The starting design is a 64-residue minibinder modelled against caspase recruitment domain-containing protein 16, isoform X1, from Gekkota. All structures and binding effects described here come from computation, and none has been measured.

Target sequence: MADTKLREVRTQFVAKVNKAVIYGVLDDLQEEQVLNEAETEEVKQQSTLTQEQARMLIDGVRRKGPSASLIAIKCLCSRDAFLAEELGLKAFLAEPQGHQTKILPEPLLHIQKNAPTMMHD

Starting binder sequence: PRIEVEEDDYNLLMEIYNDPDYEFWMDKDGEVKVLPKNGATEEDPKYDFYYNQFKRLAKKYFLQ

A model of the two together, with the target as the first chain:
Amino acid sequence: MADTKLREVRTQFVAKVNKAVIYGVLDDLQEEQVLNEAETEEVKQQSTLTQEQARMLIDGVRRKGPSASLIAIKCLCSRDAFLAEELGLKAFLAEPQGHQTKILPEPLLHIQKNAPTMMHD
Amino acid sequence: PRIEVEEDDYNLLMEIYNDPDYEFWMDKDGEVKVLPKNGATEEDPKYDFYYNQFKRLAKKYFLQ
Repeated sequence: MADTKLREVRTQFVAKVNKAVIYGVLDDLQEEQVLNEAETEEVKQQSTLTQEQARMLIDGVRRKGPSASLIAIKCLCSRDAFLAEELGLKAFLAEPQGHQTKILPEPLLHIQKNAPTMMHD
Repeated sequence: PRIEVEEDDYNLLMEIYNDPDYEFWMDKDGEVKVLPKNGATEEDPKYDFYYNQFKRLAKKYFLQ
């Protein structure tokens, strides 16, 4: 899972990332709607220390779950290919996955749900 | 009805569907709705992400 992968690389990410990459990834995550403007500004403004900004970035993304974390991994791979390679993130993205479409199970076909209804209706 | 879904989109739908803190759906008019559960609020960091992604997914796969 991508959030577990980010947890595994957290210490090395914080130790090695530079501020330009952090700000680029923040911009990318805002464009992908993973982070909103307030969250992005909080990372930039809460501390001027690069390592604290890195901690806030990676922890903020991990809290949003595996899909948000996967998007962040892709963004980091694009912004700093050398660091991404060193952290094993390029290898993580290259792991064989089904590249095939999947069929939605019947329960998910009914994404339309009614609010609780009156029983006597 | 058979709906083919890209793998990343499928995984995200399953992630949202299985989350215990929120129930997302599309009403009969095509509008996305949410019911927070277990004391969850709209201030949780994952809420905005799930809402925006569910809206995108609903438009992509269910509002053709």

The binder engages two regions of the target. Along an extended stretch, its Ile3 and Val5 pair backbone to backbone with target Leu104 and Lys102, and its Met26 does the same with target Ile111. On the helical surface, binder Phe49 rests against target Val34, Ser67, Ala68 and Ile71, while binder Glu15 hydrogen-bonds to Ser67 and binder Asp8 forms a salt bridge with Lys74. Each variant makes one or more swaps in the incumbent, the best binder so far, and is compared with it.

With Glu6Ser, Leu13Met and Tyr22Phe in place, predicted binding rises. In the binder's first helix, Leu13 only grazes target Leu104, whereas the longer, more flexible methionine lies against both Leu104 and Leu108. Ser6, in the first strand, brushes target Gln100 and Thr101, and position 22 has no lasting contact either way. Binder Val5 also gains packing on target Lys102, though Met26 loses its backbone bond to target Ile111. Better coverage of the two leucines is a plausible cause, but the swaps arrive together and none can claim the credit. All three pass into the new incumbent.

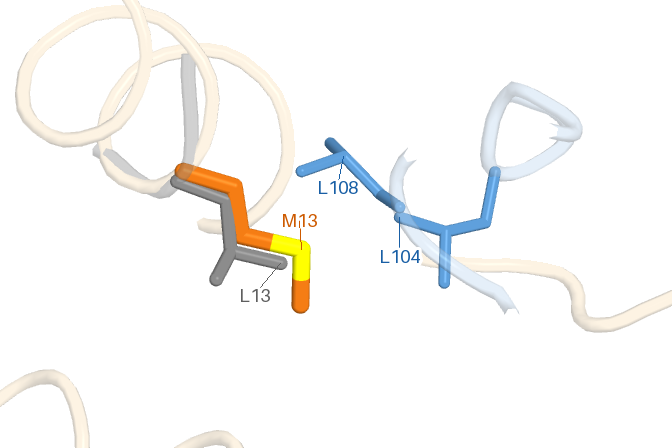
Leu13Met beside target Leu104 and Leu108, with the old side chain in gray, the new one in orange and target residues in blue. Here and below, any dashes link polar atoms that lie close in one sampled model; the text goes by what most predictions agree on, which may be fewer bonds.

Given Asp8Phe, the model expects greatly improved binding. This position in the first helix gives up its salt bridge to target Lys74 and instead sets a ring against target Ser67, Leu70 and Ile71. An ion pair near solvent often yields little, since both charges are already well hydrated, so covering nonpolar surface is probably the better bargain. The gain comes even though binder Glu7 loses a hydrogen bond to the backbone of target Gly98 and binder Phe49 leaves Ile71. Phe8 joins the incumbent.

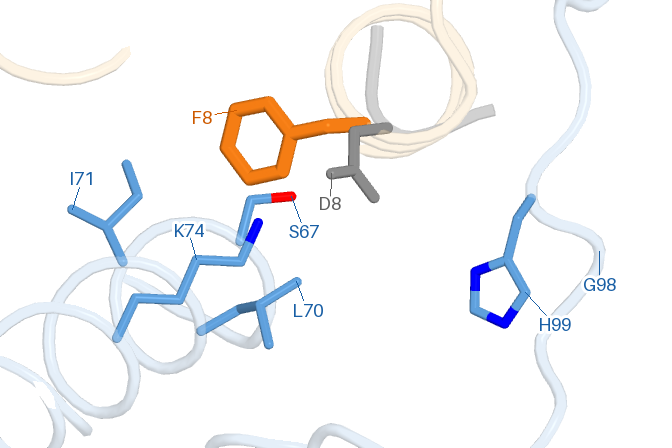
Asp8Phe with target Ser67, Leu70, Ile71, Lys74, Gly98 and His99.

The variant combining Glu43Asp, Asp44Gly and Ala58Val has decreased predicted affinity. Binder loop positions 43 and 44 make no sustained contact before or after, and Val58, in the second helix, just reaches target Ile111. Binder Met26 and Phe49 recover their contacts with target Ile111 and Ile71, while binder Gln53 loses a hydrogen bond to the backbone of target Glu32. These shifts offer no clear explanation, and the incumbent stays.

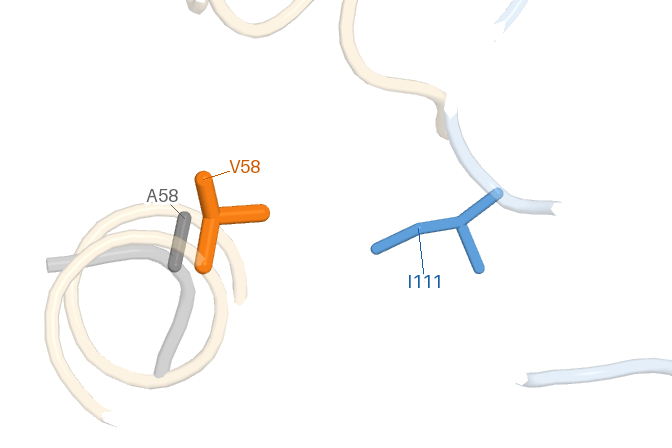
Ala58Val beside target Ile111.

Were the binder to take on Pro45Gln, the predicted result would be a large loss of binding. Pro45 lies in the loop before the second helix, where its backbone hydrogen-bonds to target Lys64. Glutamine keeps that bond and adds one to target Arg63, so the contacts alone would suggest a gain. Proline restricts the backbone, however, and that rigidity may be worth more than a bond from a mobile side chain. Pro45 is retained.

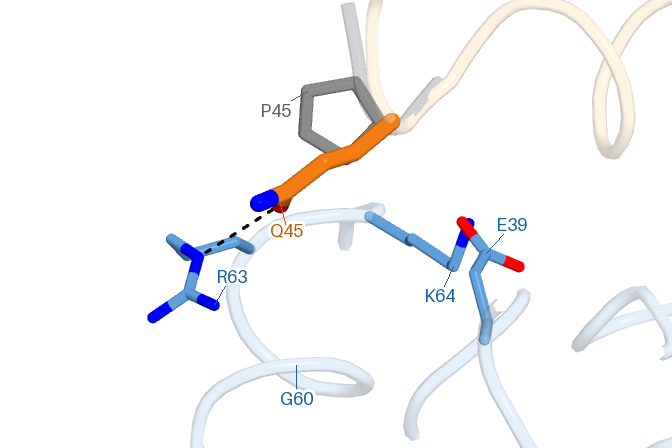
Pro45Gln with target Glu39, Gly60, Arg63 and Lys64.

Once Glu4Leu, Tyr17Lys and Phe49Ile are introduced, the modelled interaction weakens sharply. In the incumbent, strand residue Glu4 lies on target Ile103, Tyr17 in the first helix covers target Pro107 and Leu108, and Phe49 in the second meets target Val34, Ser67 and Ala68. The variant cannot be placed on the target with confidence, so its new contacts are unknown. Removing aromatic rings from two separate patches could well be responsible, although no single swap can be blamed. The set is discarded.

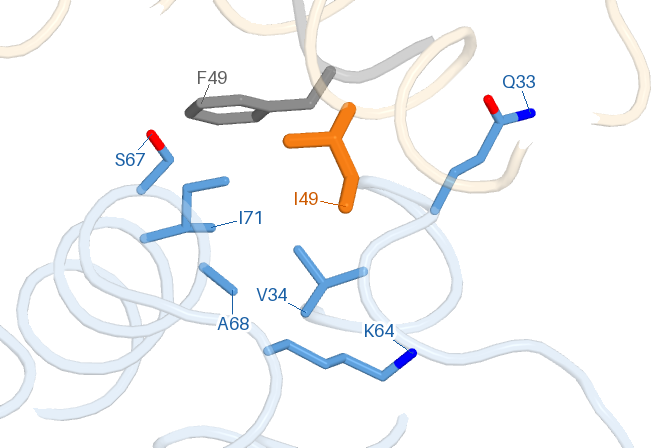
Phe49Ile with target Gln33, Val34, Lys64, Ser67, Ala68 and Ile71.

With Asp44Gly in place on its own, predicted binding falls steeply. Neither residue holds a contact with the target. Elsewhere, binder Glu23 and Trp25 engage target Lys113 and binder Met26 regains its backbone bond, while binder Asn52 and Gln53 lose their hold on target Gln33 and Glu32. Glycine may loosen the loop leading into the second helix, which would also fit the earlier, milder loss when this swap came with two others. The incumbent keeps Asp44.

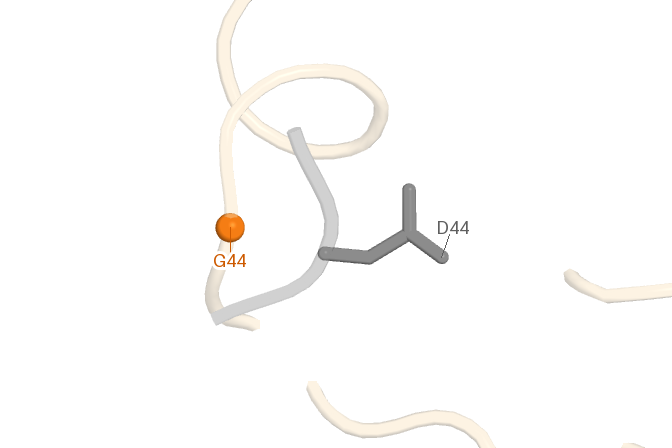
Asp44Gly, with no target residue near enough to be drawn.

Given Asp27Ser, Lys33Arg and Phe62Tyr, the model expects much diminished binding. Strand position 27 grazes target Gln112 in both forms, and Arg33, on the next strand, makes a faint contact with target Met119. In the second helix, Phe62 packs against target Leu104, whereas tyrosine hydrogen-bonds to the backbone of target Leu108 instead. Binder Glu4 also picks up target Thr101. Trading nonpolar packing for a polar bond among leucines may be costly, but the other swaps could contribute, and none is kept.

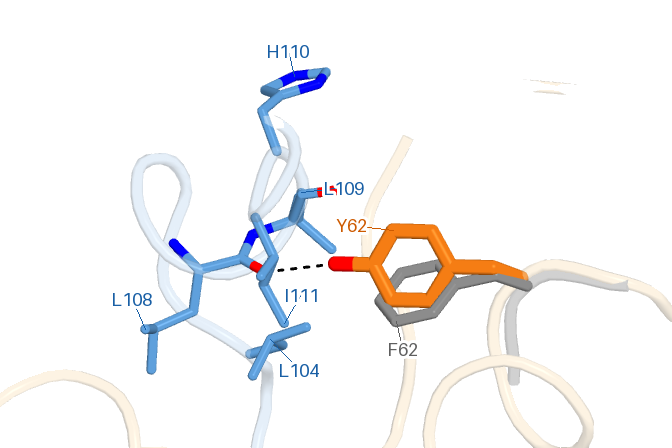
Phe62Tyr with target Leu104, Leu108, Leu109, His110 and Ile111.

The Pro36Leu variant's predicted affinity increases. Position 36, in the binder's third strand, has no stable contact with the target as either residue. Binder Met26 regains its bond to target Ile111, Phe49 returns to target Ile71, and Gln53 loses its bond to target Glu32. The same shifts accompanied a loss in the variant containing Ala58Val, so they are not a sufficient explanation. Leucine may simply suit the strand better, since it has the backbone NH that proline lacks. This variant becomes the incumbent.

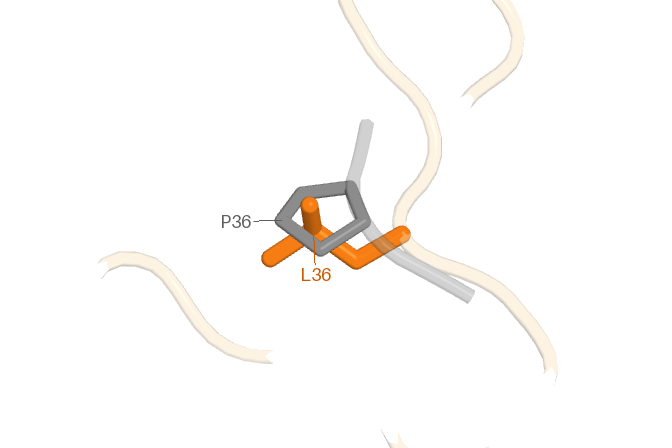
Pro36Leu, with no target residue within drawing range.

Were the binder to adopt Met14Pro, the model would predict a loss of binding. Met14 lightly touches target Pro105 and Leu108, and proline reaches neither. Binder Glu4 gains target Thr101, but binder Tyr17 slips off target Pro107, and Met26 parts from target Ile111 and Gln112. Proline interrupts helical hydrogen bonding, so a distorted first helix is a reasonable reading of these wider losses. Met14 stays.

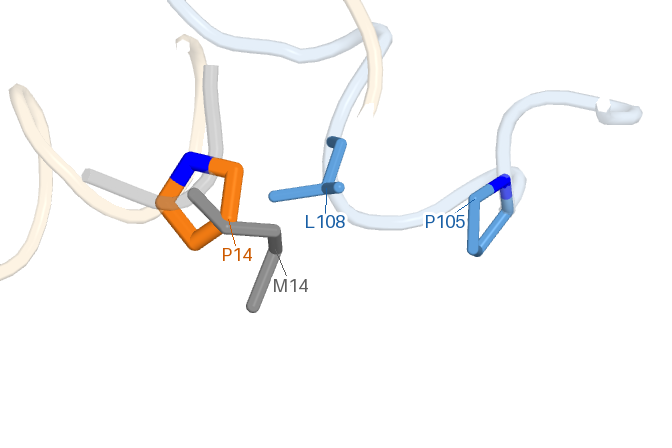
Met14Pro beside target Pro105 and Leu108.

Once Leu35Lys is introduced, the predicted interaction persists essentially unaltered. Leu35, in the third strand, has no regular partner on the target, and lysine only skims target Asp121. Binder Val5 and Trp25 lose packing on target Lys102 and Pro116. A fleeting approach between opposite charges at the edge of the interface seems to offer little, and the incumbent stands.

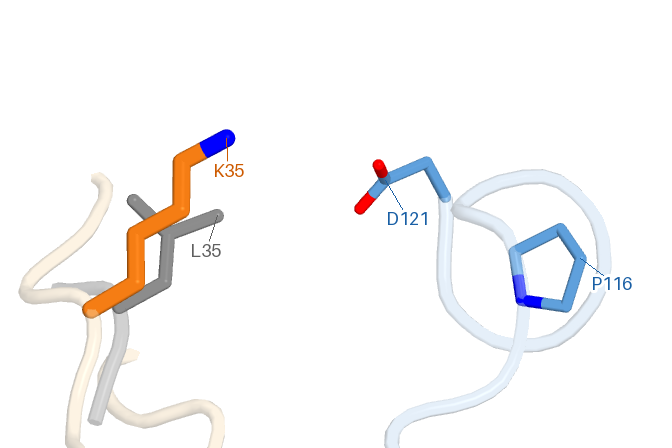
Leu35Lys with target Pro116 and Asp121.

With Glu15Ser in place, predicted binding drops a long way. From the first helix, Glu15 rests on target Pro66 and hydrogen-bonds to both the backbone and the side chain of target Ser67. These residues begin a target helix, where free backbone NH groups make good partners for a carboxylate. Serine appears too short to bridge the gap and keeps none of the contacts. Glu15 is retained.

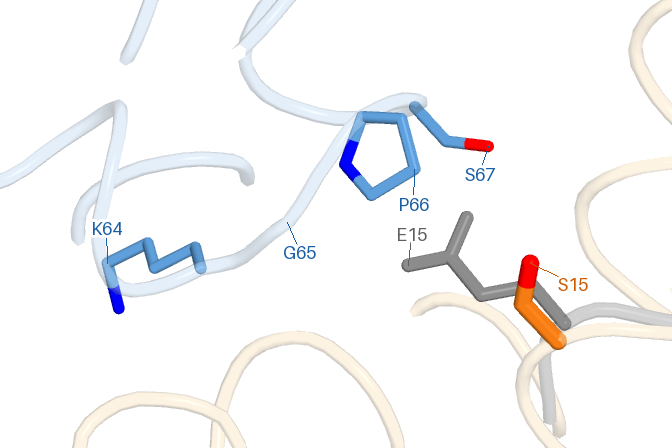
Glu15Ser with target Lys64, Gly65, Pro66 and Ser67.

Given Phe8Tyr, the model expects severely diminished binding. Both rings lie against target Ser67, Leu70 and Ile71, so the contacts do not distinguish them. The added hydroxyl may crowd the site or shed water without finding a hydrogen-bond partner. The incumbent keeps phenylalanine.

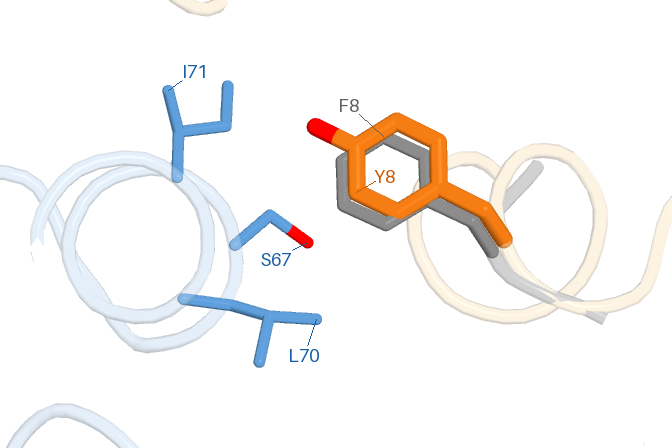
Phe8Tyr against target Ser67, Leu70 and Ile71.

The Asn52Gln variant's predicted affinity is roughly maintained. Asn52, in the second helix, leans on target Gln33, and the longer glutamine adds a hydrogen bond to it. Meanwhile binder Asp48 loses its bond to target Asn36. One polar contact may simply offset the other, and the swap is not carried forward.

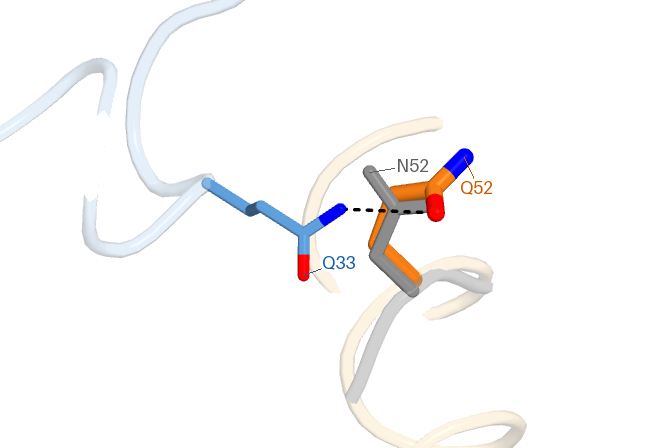
Asn52Gln beside target Gln33.

Were the binder to take on Glu23Gln, Leu35Ile and Ala58Met, no appreciable change in binding would be predicted. In the second strand, Gln23 still meets target Pro116 but cannot keep glutamate's salt bridge to target Lys113. Ile35 gains packing on Pro116, and Met58 lacks alanine's slight contact with target Ile111. The hydrogen bonds from binder Met26 to Ile111 and from binder Asp48 to target Asn36 also disappear. These changes may be individually small or may cancel, and the incumbent is unchanged.

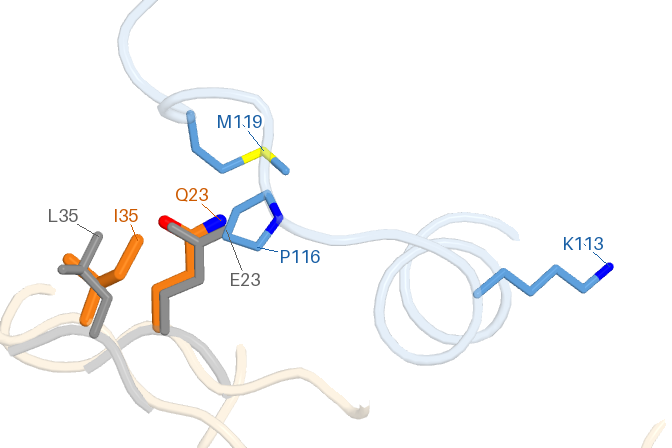
Glu23Gln and Leu35Ile with target Lys113, Pro116 and Met119.

Once Phe8Asp is introduced, the modelled interaction weakens greatly. This reversion restores the salt bridge to target Lys74 and gives up the packing on target Ser67, Leu70 and Ile71. Together with the tyrosine result, it suggests that the site prefers a wholly nonpolar side chain to either a charge or a hydroxyl-bearing ring. Phe8 remains.

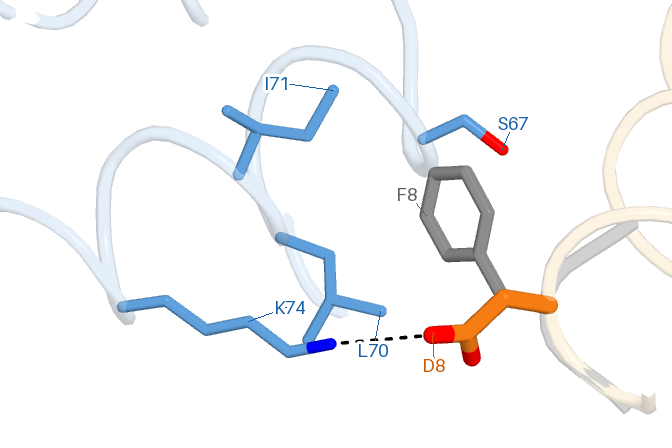
Phe8Asp with target Ser67, Leu70, Ile71 and Lys74.

With Phe54Leu in place, predicted binding falls. Phe54, in the second helix, sits against target Ile111, which the smaller leucine only just reaches. Binder Gln53 regains its bond to target Glu32, while binder Tyr17 loses target Pro107. Hydrophobic character alone is apparently insufficient here without the ring's reach, and the swap is dropped.

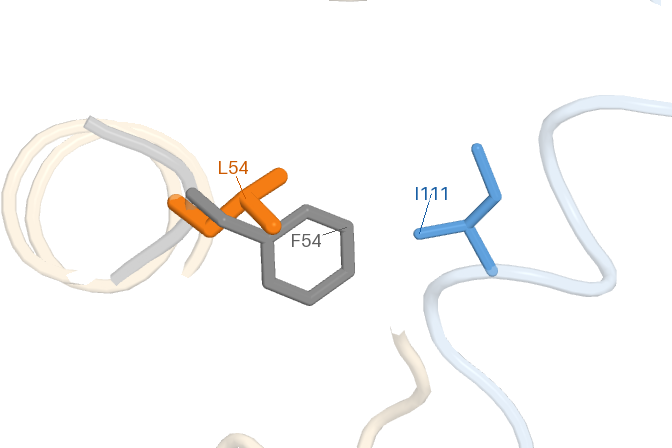
Phe54Leu beside target Ile111.

The best design overall is therefore the Pro36Leu variant, which also carries Glu6Ser, Asp8Phe, Leu13Met and Tyr22Phe. It is predicted to bind far better than the starting design, with a confidently modelled interface.

Final binder sequence: PRIEVSEFDYNLMMEIYNDPDFEFWMDKDGEVKVLLKNGATEEDPKYDFYYNQFKRLAKKYFLQ

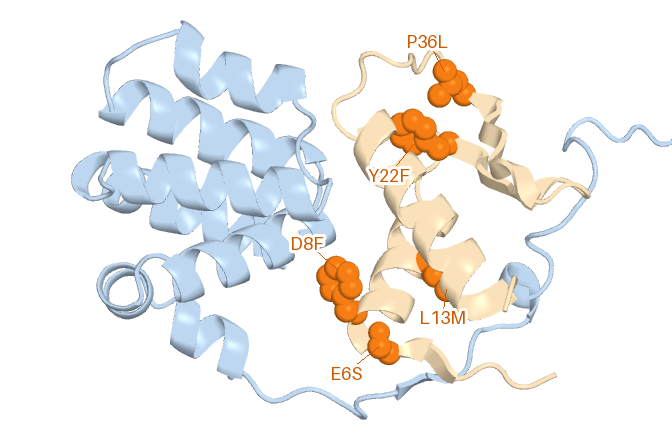
The final complex, with the target in pale blue, the binder in pale orange and the side chains that differ from the start as orange spheres.

On the target's helical surface, the predictions favor phenylalanine at binder position 8, covering target Leu70 and Ile71, and glutamate at position 15, reaching target Ser67. Along the extended stretch, they favor a large ring at binder position 54 against target Ile111. The best design also pairs its backbone with this stretch through Ile3, Val5 and Met26, covers target Leu104, Leu108 and Leu109 with Met13, Tyr17 and Phe62 between them, and sets Phe49 beside target Val34. Those four side chains were changed only in combination, so their individual worth is less certain.

The predictions also favor residues that seem to support the binder's shape: Asp44 and Pro45 in the loop, and Leu36 in the strand. They argue against proline at position 14 or 36, glycine at 44, aspartate or tyrosine at 8, and shorter side chains at 15 or 54. New polar contacts from positions 35, 45 and 52 bring no predicted gain, and are a poor reason to disturb close nonpolar packing or a well-ordered backbone.